# Side-chain substitutions in a minibinder against a DUF2634 protein

The target was a DUF2634 domain-containing protein from Lachnospiraceae.

Target sequence: MRTVIIKVDSKEAEYIERLDYERGFTKDVLQRIIESHMDDPGVVNSETFKAYQKQGVELDAQFKMAVTELEQKYIPDTLKGHKIRWNLEYKTAELKVDILCNCEIEGIK

Starting binder sequence: NKITQKEFDEEIKMIFKLYRKAEKIVNKLRKKLSDEERKELMRKVRAIIFGIIVNRLKNGSSIEDAIKELKRIIKRMAQ

Predicted complex (target, then binder):
């Protein structure tokens, strides 16, 4: 499996990392509250609970949008036509693009 | 034991406030820890935050004291 490494702006990577952590925490905490109070449905009808649930939806949307913008900015069009998967490594600010096909791609062995 | 609406709202607000502080502290460890190590540390931090909130409710500890305790725990876990 061939892997292409693309350096991205560190501030953009840090922003995405913060969204990733906040959205994950928000989802996990709300789920733990539901599980801890399964016998009391009034808990999930709390306006405070609903406010944090809405915040979680907004964080998830912001994260997905930021990831889409990063993909559009940094991943070359020559790769987008092929089966790829990628992840962003936050510490190094590197997009690691795995090429899942045996396709001939210009400049890639 | 059933909690009041006021106690529940306070609990939720405290949990998110403590997590936000913990996330900032763990972010300062970017140079020392890998992405996977920081992710695992944050998972452990979530469990610890629930413990701190329970102790605060029982003992009346201030939110500032809870933050100090969280900082000590995170630093020890990162060693």
């Amino acid at each position: 499996m061939r892997t292409v490494i693309i350096k991205v702006d560190s501030k953009e990577a840090e922003y995405i990392e913060r969204l990733d952590y906040e959205r994950g925490f928000t989802k996990d905490v709300l789920q733990r509250i539901i599980e801890s109070h399964m016998d009391d449905p009034g808990v999930v009808n709390s306006e405070t609970f609903k406010a944090y649930q809405k915040q979680g939806v907004e964080l998830d949307a912001q994260f997905k949008m930021a990831v889409t913008e990063l993909e559009q900015k940094y991943i070359p069009d020559t790769l987008k036509g092929h089966k790829i998967r990628w992840n962003l490594e936050y510490k190094t600010a590197e997009l690691k693009v795995d090429i899942l096909c045996n396709c001939e791609i210009e400049g890639i062995k | 034991n059933k909690i009041t609406q006021k106690e529940f709202d306070e609990e939720i607000k405290m949990i998110f406030k403590l997590y936000r502080k913990a996330e900032k502290i763990v972010n300062k460890l970017r140079k020392k820890l890998s992405d996977e190590e920081r992710k695992e540390l944050m998972r452990k931090v979530r469990a610890i935050i629930f413990g701190i909130i329970v102790n605060r409710l029982k003992n009346g500890s201030s939110i500032e004291d809870a933050i100090k305790e969280l900082k000590r725990i995170i630093k020890r876990m990162a060693q």

However plausible, all structures and binding effects reported here were computed rather than measured.

## The first helix and its flanking positions

Trial 1 combined Q5R and F8W in the binder's first helix with R46H in its second. Q5 had hydrogen-bonded to target S46, F8 had nestled among target I33, H37, V43, S46 and F49, and R46 had met target F25 and D28. With these substitutions, the predicted association deteriorated sharply. The variant could not be placed reliably; the bulkier residues may have crowded the interface, or the salt bridge to D28 may have been missed.

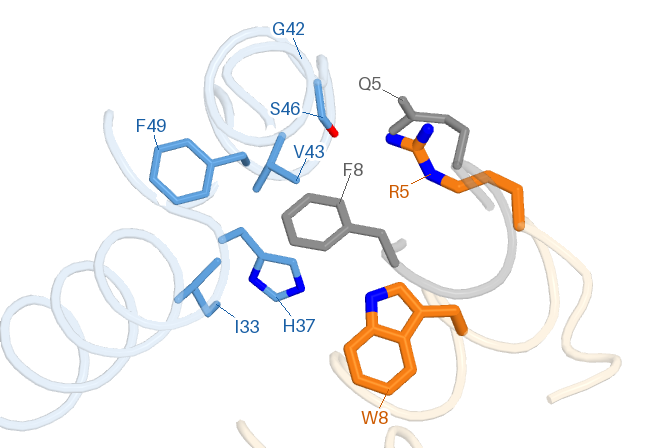
F8W and Q5R overlaid on the earlier pose near target I33, H37, S46 and F49, with old side chains gray, new ones orange and target residues blue. Here and below, any dashes link polar atoms that lie close in one sampled model; the text follows the consensus of the predictions, so the two can differ.

Trial 2 applied I12L, K13A, R20P and L33G to the starting design. I12 had contacted target I33, T48, F49 and Y52, while K13, R20 and loop residue L33 had reached target T48, E22 and, faintly, K91, respectively. In silico, affinity declined steeply. No dependable binding mode emerged, possibly because proline disrupted the first helix.

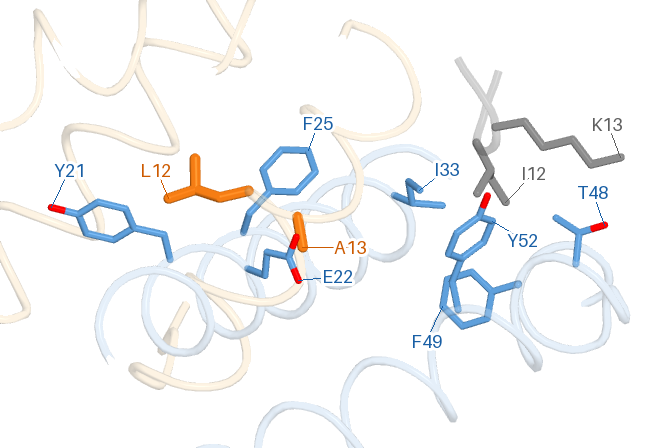
I12L and K13A overlaid on the earlier pose near target I33, T48, F49 and Y52.

Trial 3 introduced Q5D, Y19F and G51N. Q5 had bonded to target S46, Y19 had touched target F25 and bonded to the Y21 backbone, and second-helix G51 had lacked a steady partner. The modelled interaction strengthened, and this variant became the running best. D5 hydrogen-bonded to target T48, F19 lay against target Y21, E22 and F25, and N51 remained unengaged. Removing the hydroxyl may have let the ring settle more closely, although no substitution was isolated.

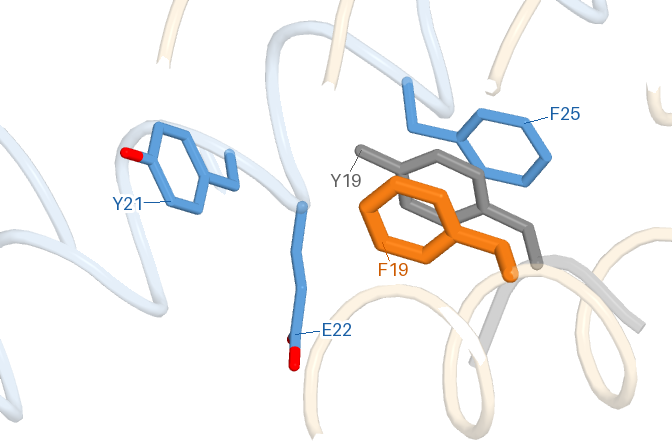
Y19F beside target Y21, E22 and F25.

Trial 4 paired D9V with K39I. D9 had touched target T48 and hydrogen-bonded to Y52, while second-helix K39 had grazed target Y21. Binding was predicted to weaken greatly, and the pair was discarded. The binder's placement became uncertain, perhaps because valine could not replace the aspartate's hydrogen bond.

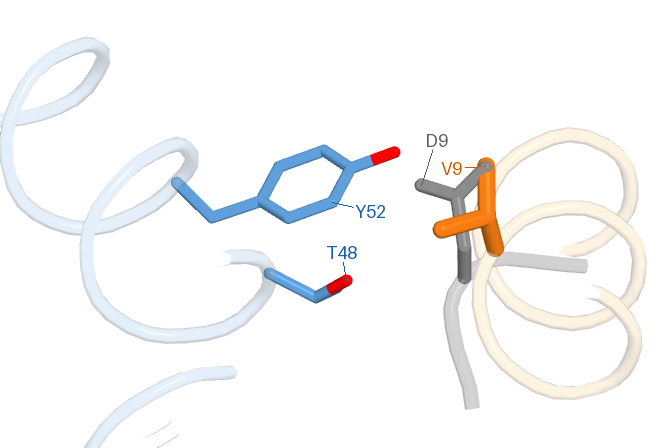
D9V overlaid on the earlier pose near target T48 and Y52.

Trial 5 made I15V and R30I in the first helix. I15 had rested on target F25, while R30 had formed a salt bridge with target E17 and bonded to the Y90 backbone. Computed binding fell far below the running best. No trustworthy complex resulted, plausibly reflecting the loss of arginine's polar links, valine's shorter reach, or both.

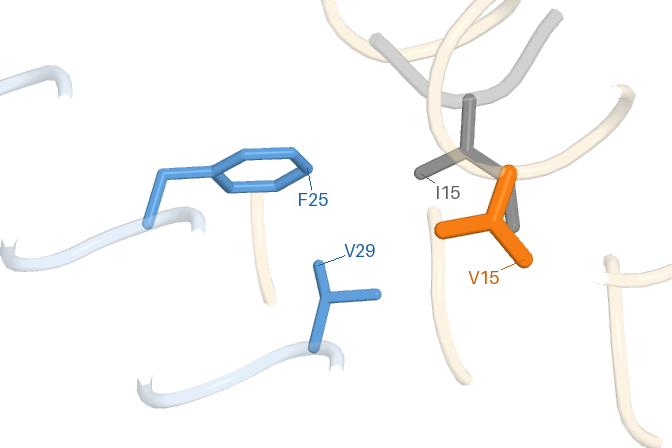
I15V near target F25 and V29.

Trial 6 tested D5H alone, replacing the aspartate bonded to target T48. The predicted effect was unfavorable, so D5 stayed. Histidine only brushed target N45 and S46, and binder F19 lost contact with target Y21 and E22. A small carboxylate probably suited this site, near the start of a target helix, better than an imidazole ring.

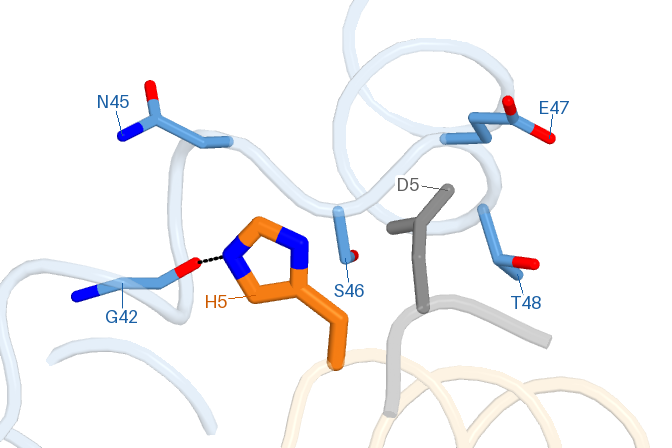
D5H near target N45, S46, E47 and T48.

## Positions across both helices

Trial 7 made V54A at a second-helix position without steady target contact. With this substitution, the predicted association improved, giving a new running best. Alanine did not engage the target either, so the contacts left the gain unexplained.

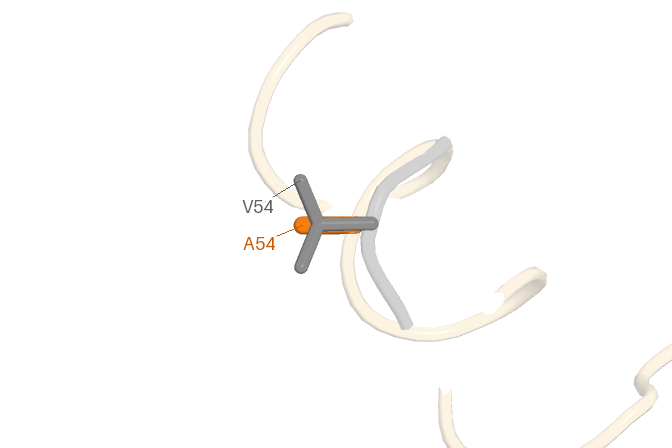
V54A, with no target residue close enough to be drawn.

Trial 8 combined F8V and K31F in the first helix. F8 had contacted target I33, V43, T48 and F49, while K31 had skimmed target K91. In silico, affinity declined relative to the running best. V8 retained only T48, and F31 remained marginal, suggesting that valine was too short to cover the hydrophobic patch.

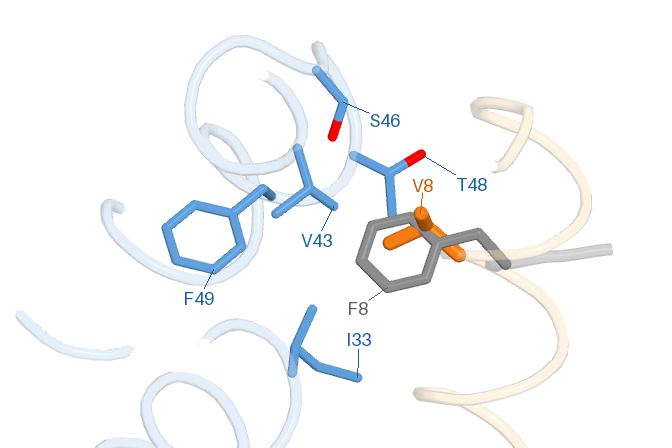
F8V beside target I33, V43, T48 and F49.

Trial 9 introduced E23K in the first helix and D35S in the second. E23 had sat near the like-charged target E22. D35, though close to acidic target E17 and E89, had hydrogen-bonded to the target backbone at Y90 and K91. The modelled interaction weakened severely, and neither substitution was kept. The variant had no reliable orientation; the aspartate's backbone bonds may have mattered more than relief of charge repulsion.

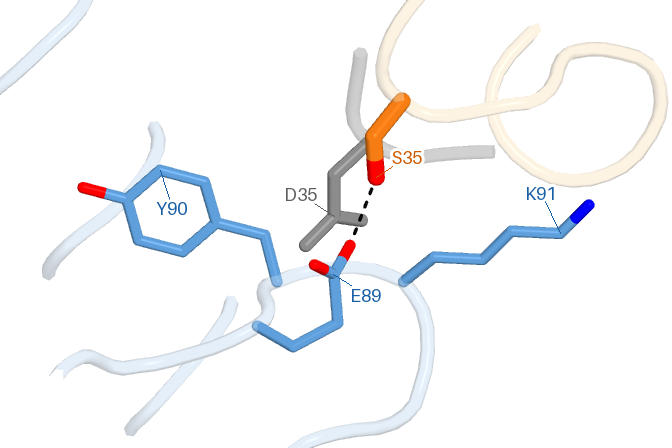
D35S beside target E89, Y90 and K91.

Trial 10 paired R20Y with second-helix A47E. R20 by then had no stable partner, and A47 had scarcely reached target R32. Binding was predicted to improve, and both were carried forward. Y20 lay against target E22 and hydrogen-bonded to it, E47 formed a salt bridge with target R32, and binder E23 exchanged its proximity to target E22 for contact with R18. Better polar complementarity on either helix could have accounted for the gain.

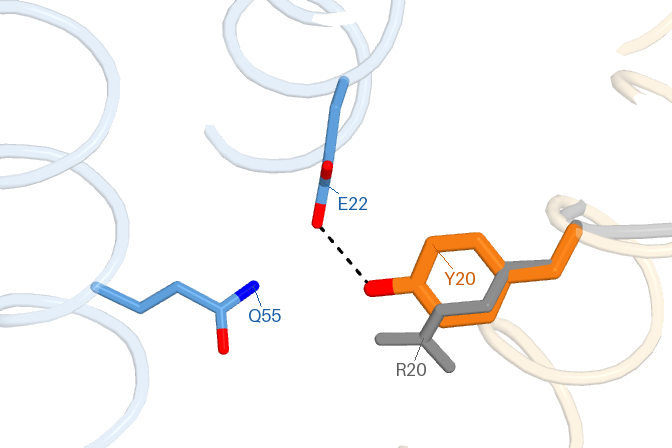
R20Y near target E22 and Q55.

Trial 11 made F8L and R46S. F8 had occupied the patch around target I33 and F49, and R46 had stretched across target G24, F25 and D28. Per the model, binding moved upward, establishing a new running best. L8 touched target I33 and T48, while binder S46 met target F25 and hydrogen-bonded to D28. Binder K2, I3 and I12 gained contacts with target D40, H37 and V29, respectively. The smaller residues may have allowed closer seating, with leucine preserving the I33 contact that valine had lost.

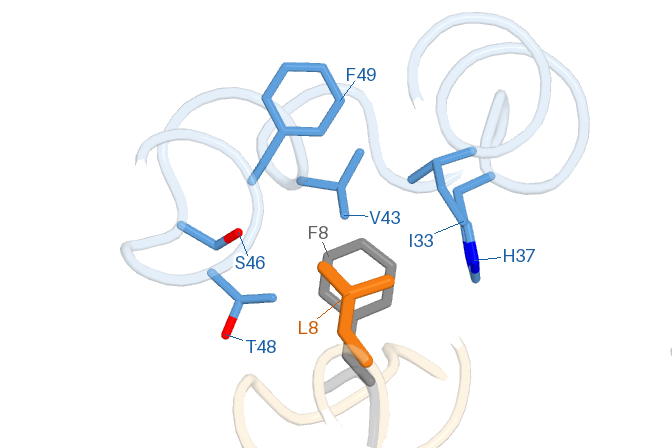
F8L near target I33, H37, T48 and F49.

Trial 12 tested S46N, replacing the serine beside target F25 and D28. The predicted effect was neutral, and serine was retained. Asparagine kept the F25 contact but lost the hydrogen bond to D28, while binder K39 gained contact with target Y21. That bond was apparently dispensable or readily offset.

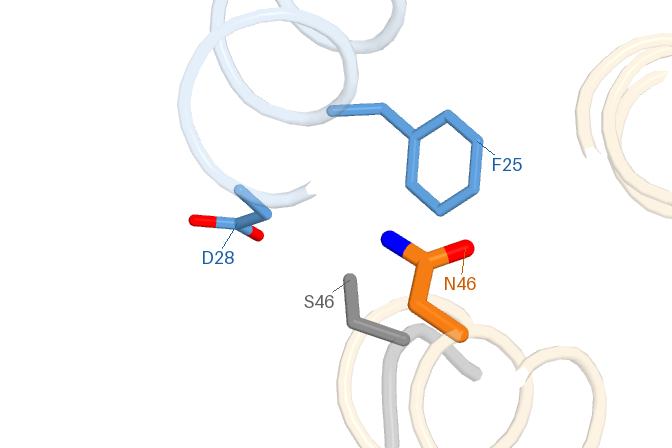
S46N beside target F25 and D28.

## The hydrophobic center and its charged border

Trial 13 combined I12E with second-helix R38W. I12 had sat among target V29, I33 and Y52, and R38 had formed a salt bridge with target E17. With these substitutions, the predicted association deteriorated drastically. No credible arrangement emerged, consistent with placing a charge in a hydrophobic site while removing an ion pair.

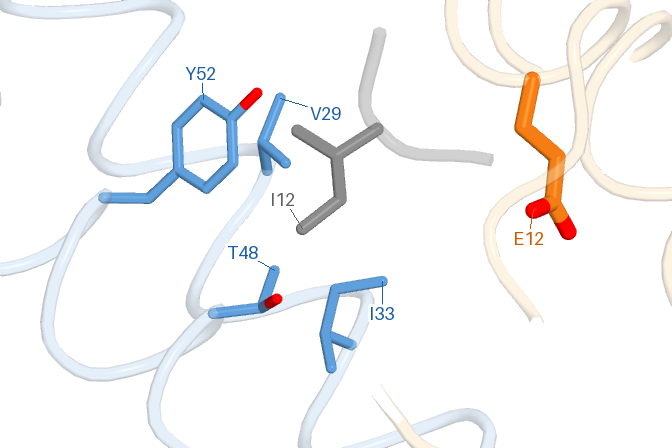
I12E overlaid on the earlier pose near target V29, I33 and Y52.

Trial 14 introduced K2E, I15V, E23K and M42I, spanning the N-terminal loop and both helices. The original residues had touched target D40, F25, R18 and Y21, respectively. In silico, affinity fell far short of the running best. The binder shifted: E2 had no lasting partner, V15 moved to target I33, and K23 and I42 met target Y21 and F25. Binder D5 lost its backbone-mediated bonds with target T48, a loss the new contacts may have failed to repay.

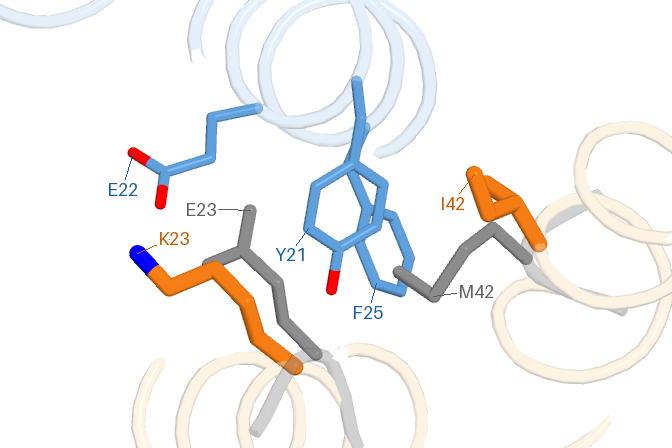
E23K and M42I near target Y21, E22 and F25, with the old binder overlaid on the new pose.

Trial 15 made Y20M, R38E and S46T. Y20 had hydrogen-bonded to target E22, R38 had paired with target E17, and S46 had bonded to target D28. The modelled interaction weakened greatly, leaving the running best unchanged. M20 disengaged, T46 kept only target F25, and E38 faced the like charge of target E17. Charge reversal and loss of the tyrosine seemed the likelier causes, since trial 12 had tolerated losing the D28 bond.

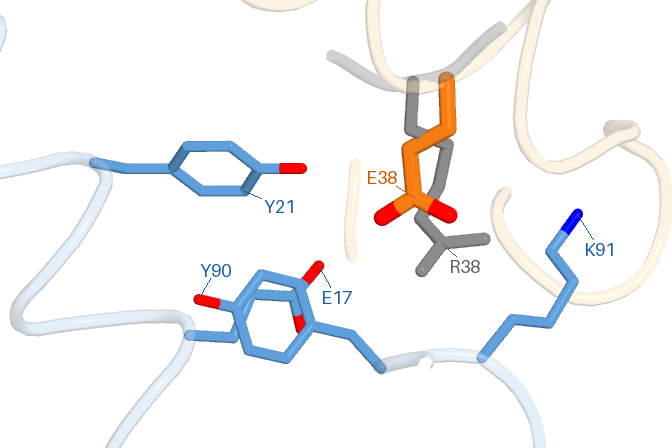
R38E near target E17, Y21, Y90 and K91.

Trial 16 combined I12V, I15Y, E23D and K39R. I12 had contacted target V29, I33 and Y52, while I15, E23 and K39 had met target F25, R18 and, lightly, Y21, respectively. Binding was predicted to improve, and all four were kept. V12 preserved its predecessor's partners, and Y15 spanned target F25, V29 and R32. D23 and R39 formed salt bridges with target R18 and D20, respectively, and binder N27 gained a hydrogen bond to target E14. Broader aromatic coverage and charge pairing probably contributed, though their shares could not be separated.

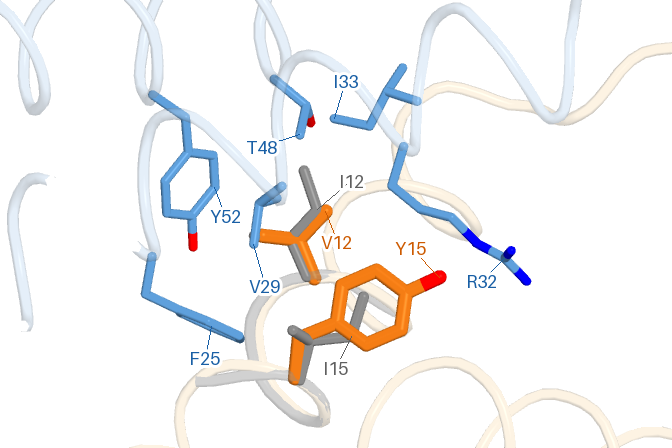
I12V and I15Y beside target F25, V29, R32, I33 and Y52.

## The interface as a whole

The trial 16 variant was the overall best, with predicted binding far better than that of the starting design. It carried Q5D, F8L, I12V, I15Y, Y19F, R20Y, E23D, K39R, R46S, A47E, G51N and V54A.

Final binder sequence: NKITDKELDEEVKMYFKLFYKADKIVNKLRKKLSDEERRELMRKVSEIIFNIIANRLKNGSSIEDAIKELKRIIKRMAQ

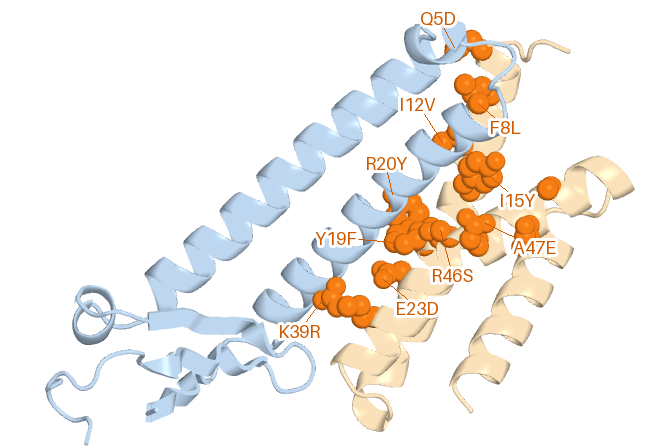
The final complex, with the target pale blue, the binder pale orange and side chains differing from the start as orange spheres.

The predictions favored a hydrophobic first-helix face against target F25, V29, I33 and Y52, with leucine at binder position 8, a branched aliphatic residue at 12, and aromatics at 15, 16 and 19. Second-helix M42, I49 and F50 extended this surface. Around it, they favored matched polar groups: binder D5 at target T48, Y20 at target E22, D23 at target R18, D35 at the target's Y90–K91 backbone, and R38 and R39 at target E17 and D20. Binder position 46 accepted serine or asparagine, and alanine was preferred to valine at 54.

Histidine at binder position 5 was the only substitution disfavored in isolation. Evidence from combined substitutions also argued against tryptophan or valine at 8, a charge at 12, valine at 15, proline within the first helix, lysine at 23, and removal of the charged side chains at 9, 35 or 38.